# Reshaping a nanobody against Xanthomonas spore-associated protein A

The target was spore-associated protein A from Xanthomonas: MLFGLFGLAHAGAARADGCGGNLIDQKPVSIAGERVGELQLYYNSGNGKNCAVFAHLGSTRGKPLVTSVEVYVCKPNRTNCGVWQWDPWWDRDDGTYAYQAGPVRIDGRDKCVQAMGYLDYKGQTGVAVSGVHCR

The starting nanobody, numbered sequentially along its chain, was: QVQLVESGGGLVQPGGSLRLSCAASGFTFSRYFFNWYRQVPGQGLEWVTSILVQNQEFYADSVKGRFTVSRDNPKSTVSLQMNSLKPEDTGVYYCMARRIFRPIEYHWGQGTQVTVSS

Predicted starting complex, target first:
């Protein structure tokens, strides 16, 4: 349902084009017991890129909220990528968004990749972290 | 003025335990992820563990089941309980804070020495 909303994606590159490829991970975020957002991570075998979005869910859809998504390469090829073992190679989108942050993309060929998403709502910050996905 | 101050390091025999503490000041504690790294002599920094704002915990494989990270937002502290210590755990342990939203900031403590030796 991206786009009864194309009036919202006005400046520069449209964030509404979504990720191509296949969904490989999805992590919900809850604040005060409600699922309010979801991190989604994709891989496109046609171009070798991982792509991530953080989508608003439930009560937060249509609400301009501070929202972020990032995707990064892990060092080394590890299940324990952590948020701090990433190479300086990353992509990130931050803003006050009504429906989603992202898409953000990074080359995932021969790499391990992880994504994180964040949502500020009702005075709390919700955080989702994907698994580590290696090619 | 931002400060991270680690404490609790020392000399311990293999199989022993230590509890490290990281005291933070000069910033809004609840807006940061916290991390422990260690510097092993002759090697680069090694990530040990992270604790995020909703208390999600992540551990390096080499320490899973032996180390436990925690955070106490009212006291602005992060702790690392280290059990079943091995000589390869020897190093300088650093606390690091990362801001969750822009601007992206990283703050490091000065470290505390842990030595595991018989």
């Amino acid at each position: 349902m991206l786009f009864g909303l194309f009036g919202l994606a006005h400046a520069g590159a449209a964030r509404a084009d979504g990720c191509g490829g296949n969904l490989i991970d999805q992590k919900p975020v809850s604040i005060a017991g409600e699922r309010v957002g979801e991190l989604q991570l994709y891989y496109n075998s046609g171009n070798g890129k991982n792509c991530a979005v953080f989508a608003h869910l439930g009560s937060t859809r249509g609400k301009p909220l501070v929202t972020s998504v990032e995707v990064y390469v892990c060092k080394p090829n590890r299940t324990n990528c952590g948020v701090w073992q990433w190479d300086p190679w990353w992509d990130r989108d931050d803003g006050t968004y009504a429906y989603q942050a992202g898409p953000v993309r990074i080359d995932g060929r021969d790499k391990c990749v992880q994504a994180m998403g964040y949502l500020d709502y009702k005075g709390q910050t919700g955080v989702a972290v994907s698994g580590v996905h290696c090619r | 003025q931002v400060q991270l101050v680690e404490s609790g390091g020392g000399l311990v025999q293999p199989g022993g335990s230590l509890r490290l503490s990281c005291a933070a000041s000069g910033f809004t504690f609840s807006r940061y992820f916290f991390n422990w790294y260690r510097q092993v002599p002759g090697q680069g920094l090694e990530w040990v563990t992270s604790i995020l704002v909703q208390n999600q915990e992540f551990y390096a494989d080499s320490v899973k089941g032996r180390f436990t990270v925690s955070r106490d937002n009212p006291k602005s502290t992060v702790s690392l309980q280290m059990n079943s210590l091995k000589p390869e755990d020897t190093g300088v342990y650093y606390c690091m804070a990362r801001r969750i939203f822009r601007p992206i900031e990283y703050h490091w403590g000065q470290g505390t020495q842990v030595t595991v030796s018989s």

All structures and binding effects described here came from computation, not from experiment.

## The CDR loops across the target's strands

Round 1 combined F33H, R99K and R102G. Binder F33 had rested against target W84, M116, Y118 and V127, R99 had no lasting contact, and R102 formed a salt bridge with target D94 while lying near target R92. The modelled interface improved, and this design became the reference.

H33 hydrogen-bonded to Y118 and still touched W84, K99 stayed free, and binder I104 gained target W90. The backbone of G102 hydrogen-bonded to both R92 and D94. Removing the arginine plausibly relieved repulsion and let the loop approach, although no mutation could be credited alone.

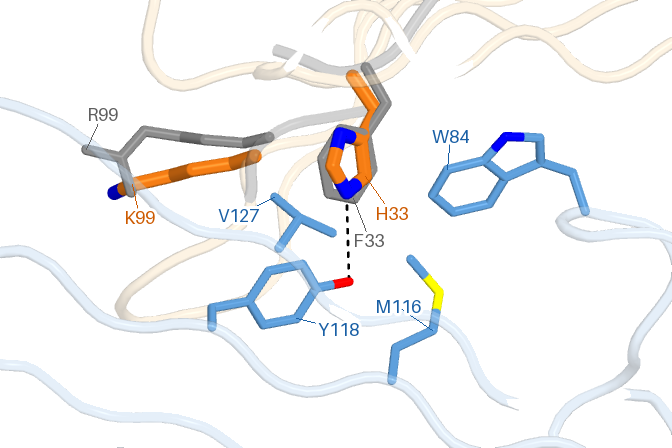
F33H and R99K near target W84, M116, Y118 and V127, with old side chains in gray, new ones in orange and target residues in blue. These views use one predicted model apiece and draw its polar contacts as dashes; a bond that most other predictions lack is treated as absent in the text.

Round 2 tried R31T, F58M and I100R. Binder R31 paired with target D120, F58 lay against V129, and I100 touched Y118 and T125 while its backbone hydrogen-bonded to target R92. The variant was predicted to bind far worse, with no reliable placement. Losing a salt bridge and adding positive charge near R92 were both possible causes.

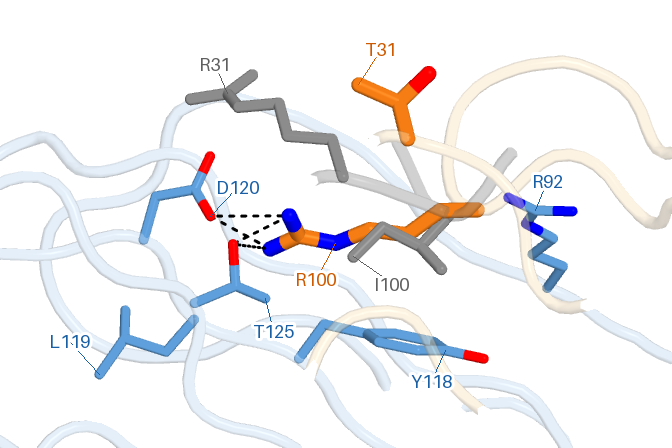
I100R and R31T with target R92, Y118, L119, D120 and T125.

In round 3, H33G and I104R replaced the histidine that met target W84 and Y118 and the isoleucine against target W90 and R92. This pair came out behind in the prediction and was dropped. G33 made no lasting contact, while R104 reached Q85 and W90 but sat close to R92. New contacts around target V83, Q85 and W86 apparently could not offset the missing hydrogen bond and the neighboring like charges.

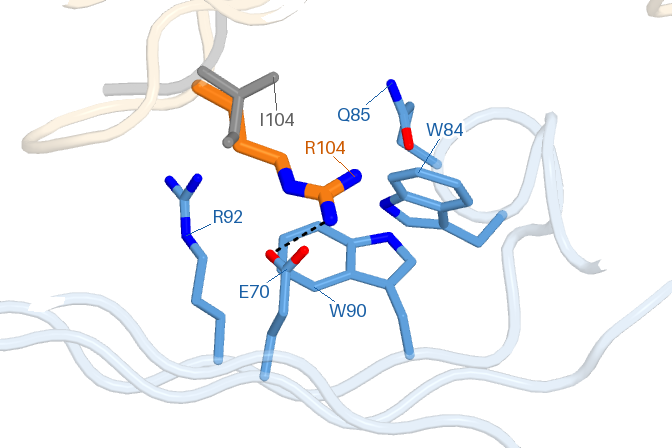
I104R beside target E70, W84, Q85, W90 and R92.

Round 4 introduced Q54D and I104L. Binder Q54 had hydrogen-bonded to the backbone of target S30 and V127 and touched G126, while I104 lay against W90 and R92. The combination was predicted to be advantageous and became the reference.

D54 simply rested against V127, and L104 kept only W90. Those losses did not explain the gain, but the binder's framework residues Y37 and W108 now both met target W86, which may have compensated.

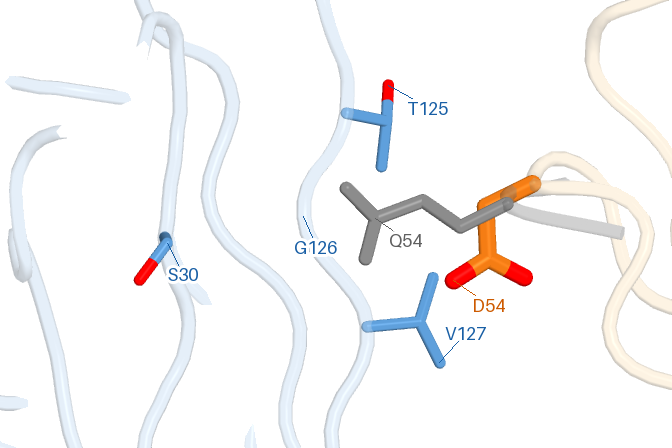
Q54D with target S30, T125, G126 and V127.

## CDR3 and its flanks

Round 5 made R98T, F101L and P103T. Binder R98 formed a salt bridge with target E70, touched W84 and lay near R92. F101 spread across target V66, T67, S68, Y118, D120 and T125, whereas P103 only grazed R92. The result was far inferior by the score and could not be positioned with confidence. Giving up an ion pair and a broad aromatic contact together probably cost too much.

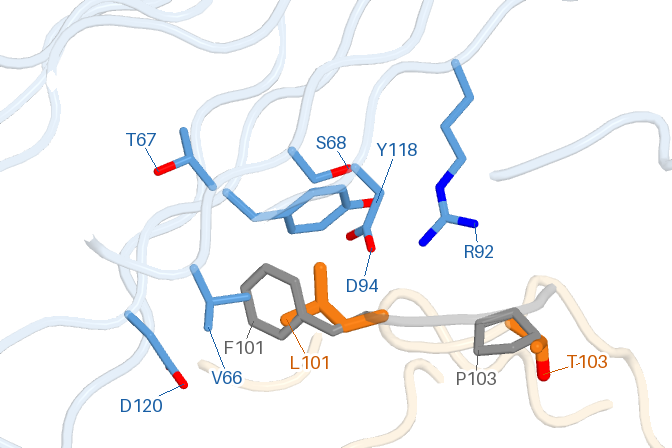
F101L and P103T, laid onto the earlier design's pose, with target V66, T67, S68, R92, D94, Y118 and D120.

In round 6, F101A removed the ring from that same patch, and L104N changed the binder's contact with target W90. The modelled interface deteriorated sharply, leaving no trustworthy arrangement. Alanine presumably could not cover the patch, and a polar amide seemed a poor partner for the tryptophan.

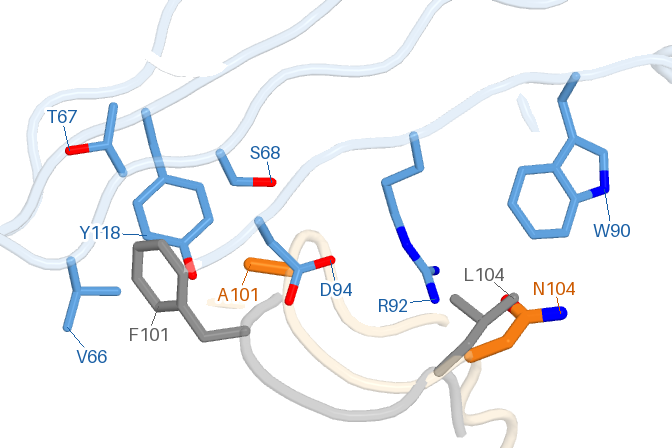
F101A and L104N with target V66, T67, S68, W90, R92, D94 and Y118.

Round 7 paired D54Y, at the contact with target V127, with I100V, in the residue that met target R92, Y118 and T125. Predicted binding was much worse, and the placement was uncertain. Valine is only one carbon shorter than isoleucine and tyrosine much bulkier than aspartate, but either could have upset the fit.

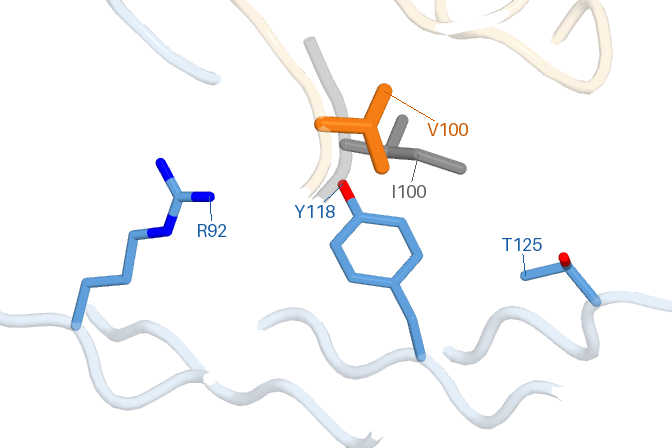
I100V near target R92, Y118 and T125.

F58T, G102D and Y106W followed in round 8. Binder F58 covered target V129, G102 made backbone hydrogen bonds to R92 and D94, and Y106 brushed W86 and W90. The set was predicted to be severely damaging, and no dependable complex emerged. An aspartate at 102 may have crowded the backbone contact, while threonine offered V129 less nonpolar surface.

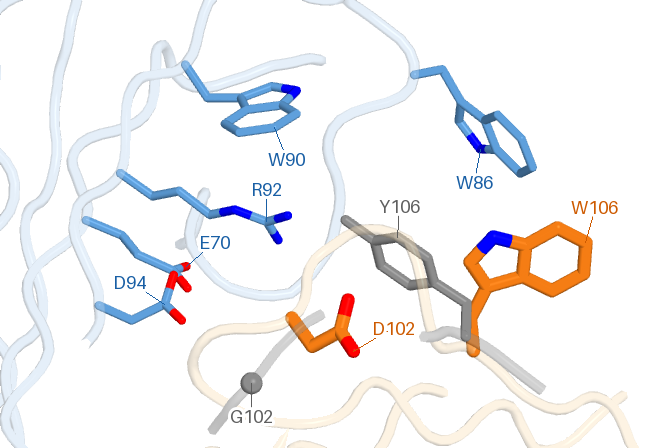
Y106W and G102D with target E70, W86, W90, R92 and D94.

Round 9 brought S30R, I100V and L104P. Binder S30 had no persistent partner, I100 met target R92, Y118 and T125, and L104 lay on W90. The design came out far behind in the prediction.

R30 skimmed T125 and P104 kept W90, but V100 now touched M116 and lacked the backbone bond to R92. Binder contacts with target V83 and W86 were lost too. This suggested that CDR3 had been reseated, perhaps because proline restricted its backbone or valine fitted differently.

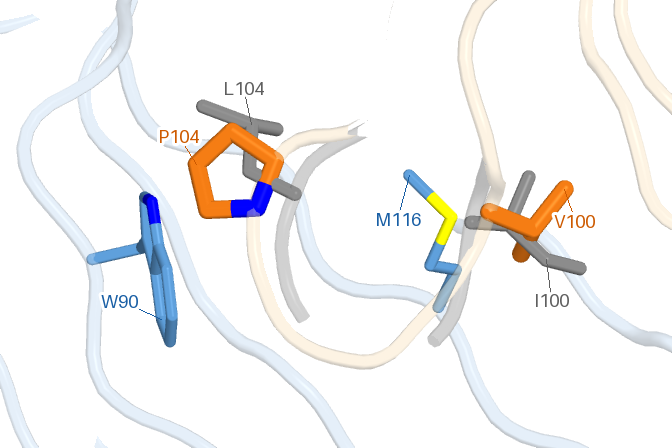
I100V and L104P with target W90 and M116, the old binder laid onto the new pose.

## CDR2 and the tip of CDR3

Round 10 tested S50F, Q56K and P103L. Binder S50 touched target V83, Q56 hydrogen-bonded to the backbone of V127, and P103 made glancing contact with R92. The variant was predicted to bind much worse.

K56 preserved the hydrogen bond, F50 reached M116, and L103 had no steady partner. Despite new contacts with target W84 and Q85, binder L52 lost V83, R98 lost W84 and F101 lost T67. The larger ring at 50, or the loss of proline's rigidity, may have displaced these neighbors.

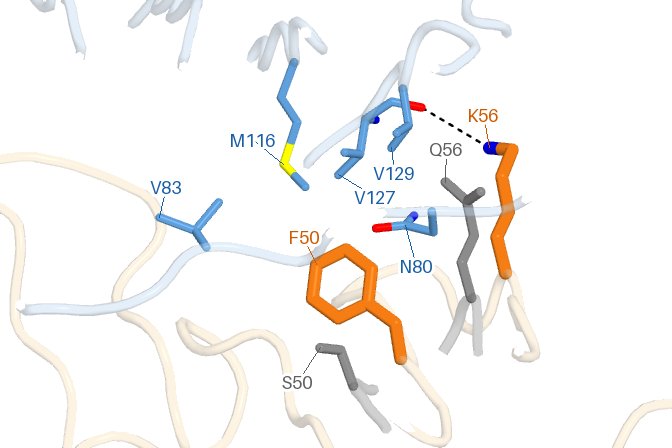
S50F and Q56K with target N80, V83, M116, V127 and V129.

Round 11 combined Y59H, I100Q and G102E. Binder Y59 just reached target N80, I100 lay against Y118 and T125, and the backbones of I100 and G102 bonded to the stretch carrying R92 and D94. The modelled interface deteriorated greatly and had no convincing geometry. Long polar side chains probably suited this close approach poorly.

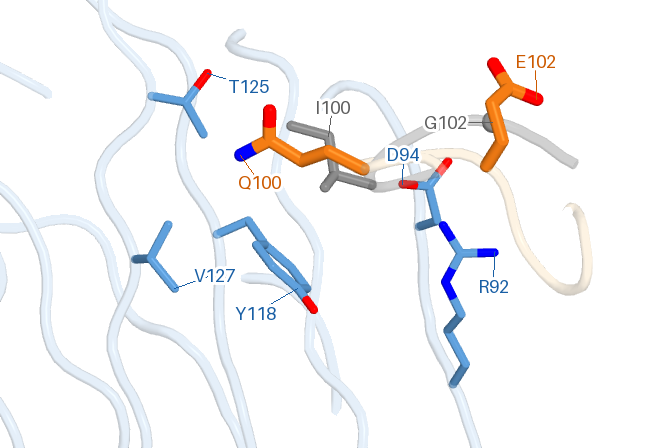
I100Q and G102E, laid onto the earlier design's pose, with target R92, D94, Y118, T125 and V127.

In round 12, L52W enlarged a binder residue touching target V83 and M116, and F101Q replaced the ring over the V66 and Y118 patch. The pair was far inferior by the score.

The nanobody shifted, with W52 against M116 and V129 and Q101 only skimming the patch. Binder H33 lost Y118 altogether, hydrogen bond included. Glutamine likely could not replace a flat hydrophobic face, though the tryptophan may also have driven the shift.

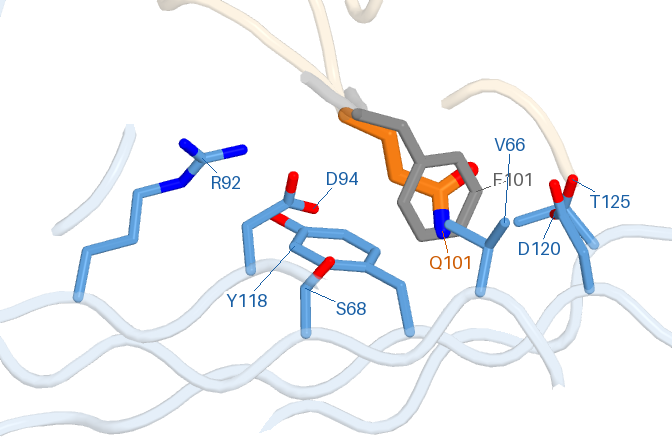
F101Q with target V66, S68, R92, D94, Y118, D120 and T125.

Round 13 made D54K, P103V and L104M, at residues that touched target V127, grazed R92 and lay on W90, respectively. These were predicted to be very damaging, and the binder found no assured position. A charge reversal had coincided with a probable loosening of CDR3, so the cause remained open.

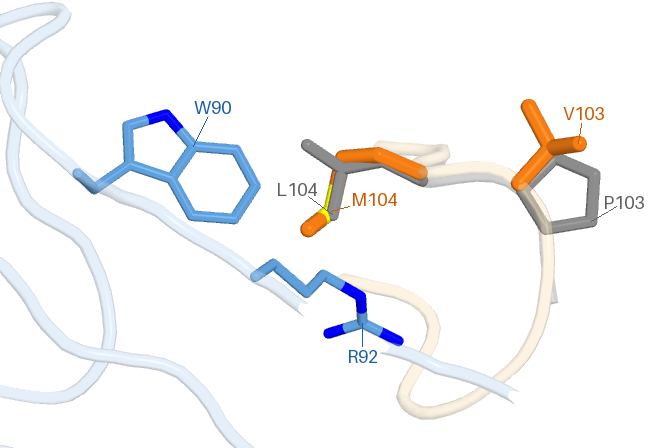
L104M and P103V beside target W90 and R92.

Round 14 used F101L, G102K and Y106I, altering the ring over target V66 and Y118, the glycine bonded to R92 and D94, and a light contact with W86 and W90. The prediction put it far behind, without a credible binding mode. Lysine would have restored positive charge near R92, and leucine probably covered less than phenylalanine.

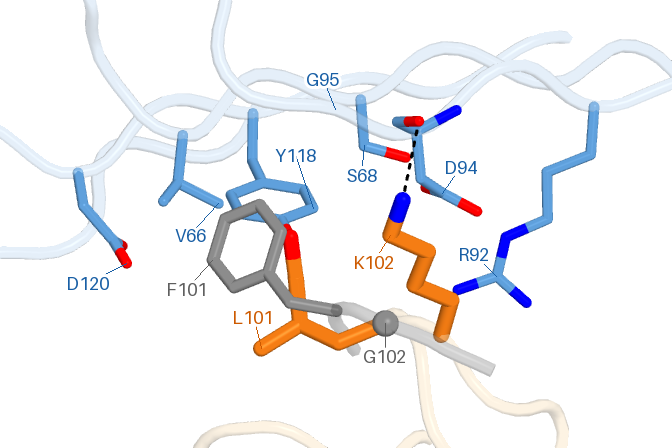
F101L and G102K with target V66, S68, R92, D94, G95, Y118 and D120.

## CDR1 and the contacts around target R92

Round 15 paired H33N with Y106V. Binder H33 hydrogen-bonded to target Y118 and also touched V83 and M116, while Y106 brushed W86 and W90. Predicted binding was far worse, and the orientation was unresolved. Asparagine can hydrogen-bond but lacks a ring, which may have mattered, although the effect of Y106V could not be separated.

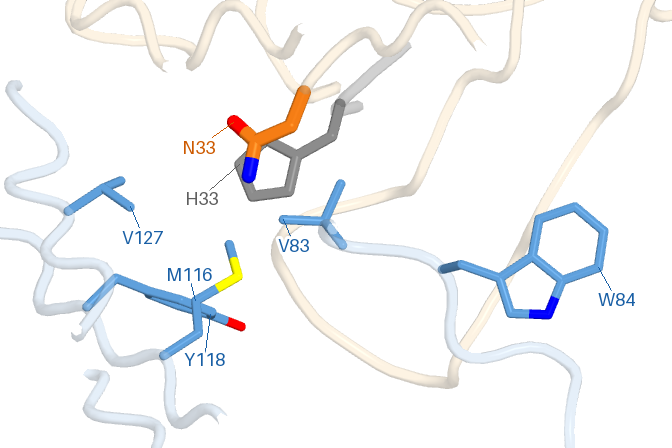
H33N with target V83, W84, M116, Y118 and V127.

In round 16, F34M changed a binder residue with no lasting target contact, and L104I restored the original side chain against target W90. The design was superior by the score and became the reference.

I104 touched both W90 and R92 again, M34 remained out of contact, and binder S50 lost V83. Isoleucine's branching may have fitted this spot more fully, but methionine could also have helped indirectly by adjusting the nanobody's core.

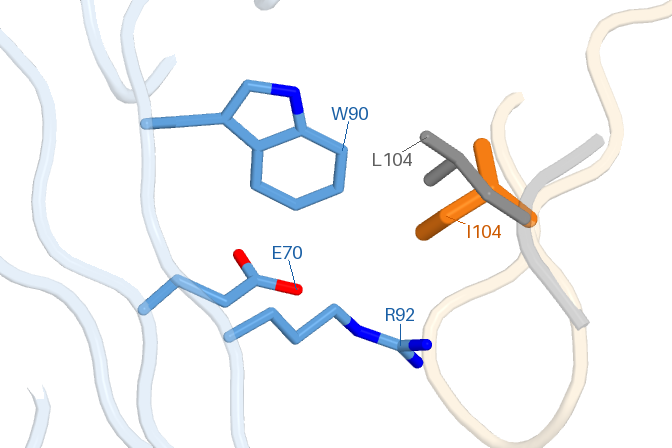
L104I with target E70, W90 and R92.

Round 17 tried R31S and G102H, at the binder's salt bridge with target D120 and its backbone bonds to R92 and D94. The modelled interface deteriorated severely, and its geometry was unreliable. The lost ion pair and added bulk at 102 were both reasonable suspects.

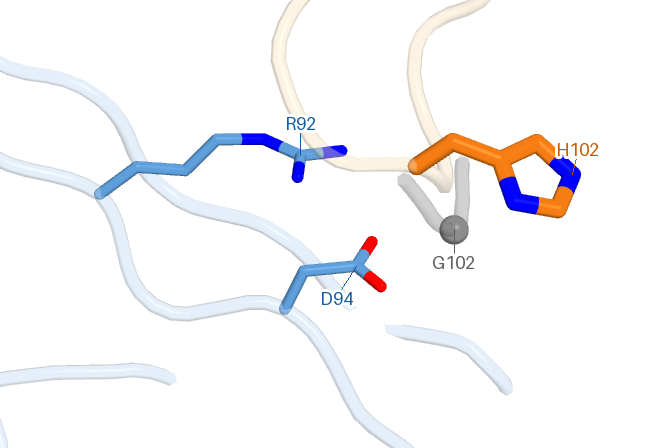
G102H, laid onto the earlier design's pose, with target R92 and D94.

Round 18 combined D54Y, beside target V127, with G102E, beside target R92 and D94. It was predicted to bind much worse and could not be placed securely. Acidic, basic and aromatic replacements for G102 had all accompanied large losses, suggesting a need for little bulk or for glycine's backbone freedom, though none was tested alone.

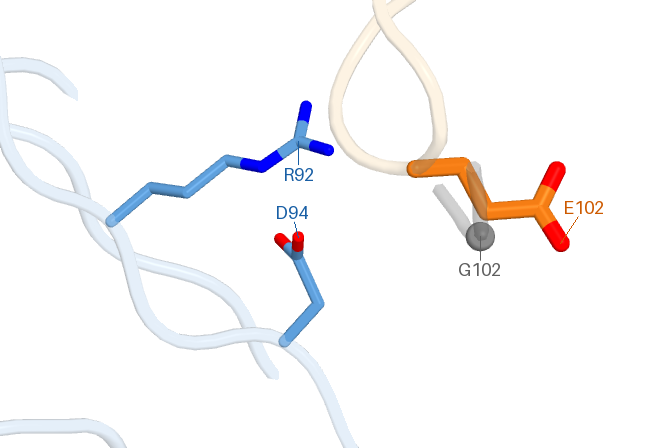
G102E next to target R92 and D94.

## The whole interface

The best design was that of round 16, carrying F33H, F34M, Q54D, R99K and R102G. It came out far ahead of the start in the prediction, with a confidently modelled interface.

Its sequence was: QVQLVESGGGLVQPGGSLRLSCAASGFTFSRYHMNWYRQVPGQGLEWVTSILVDNQEFYADSVKGRFTVSRDNPKSTVSLQMNSLKPEDTGVYYCMARKIFGPIEYHWGQGTQVTVSS

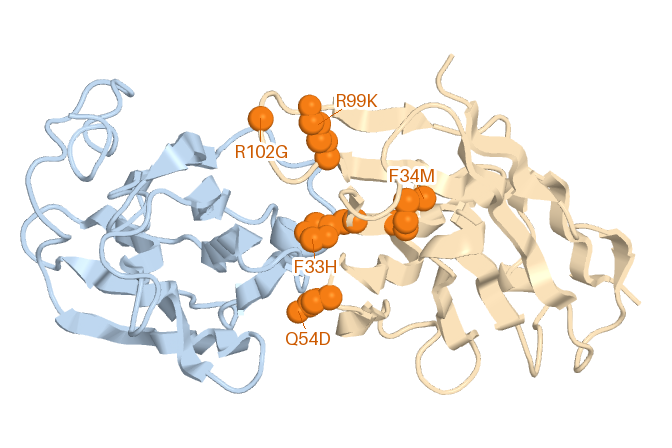
The final complex, with the target in pale blue, the binder in pale orange and side chains that differ from the start as orange spheres.

The predictions favored a CDR3 lying close against the target's strands. Binder I100 touched target T125 and bonded through its backbone to R92, F101 covered the patch around V66 and Y118, G102 bonded to R92 and D94, and hydrophobic I104 met W90 and R92. On either side, binder R31 and R98 paired with target D120 and E70, while H33 offered Y118 both a ring and a hydrogen bond.

Beyond that center, the favored design placed binder V53 against target T125, D54 and Q56 at V127, and aromatic F58 against N80, V83 and V129. In the framework, Y37 hydrogen-bonded to the backbone of target W84 and joined W108 against W86.

The predictions disfavored removing the rings at binder 33 and 101, replacing I100 or G102, giving up either salt bridge, adding bulk at 50, 52 or 54, and bringing further positive charge toward target R92. Because every round changed several residues, these preferences remained inferences from combinations.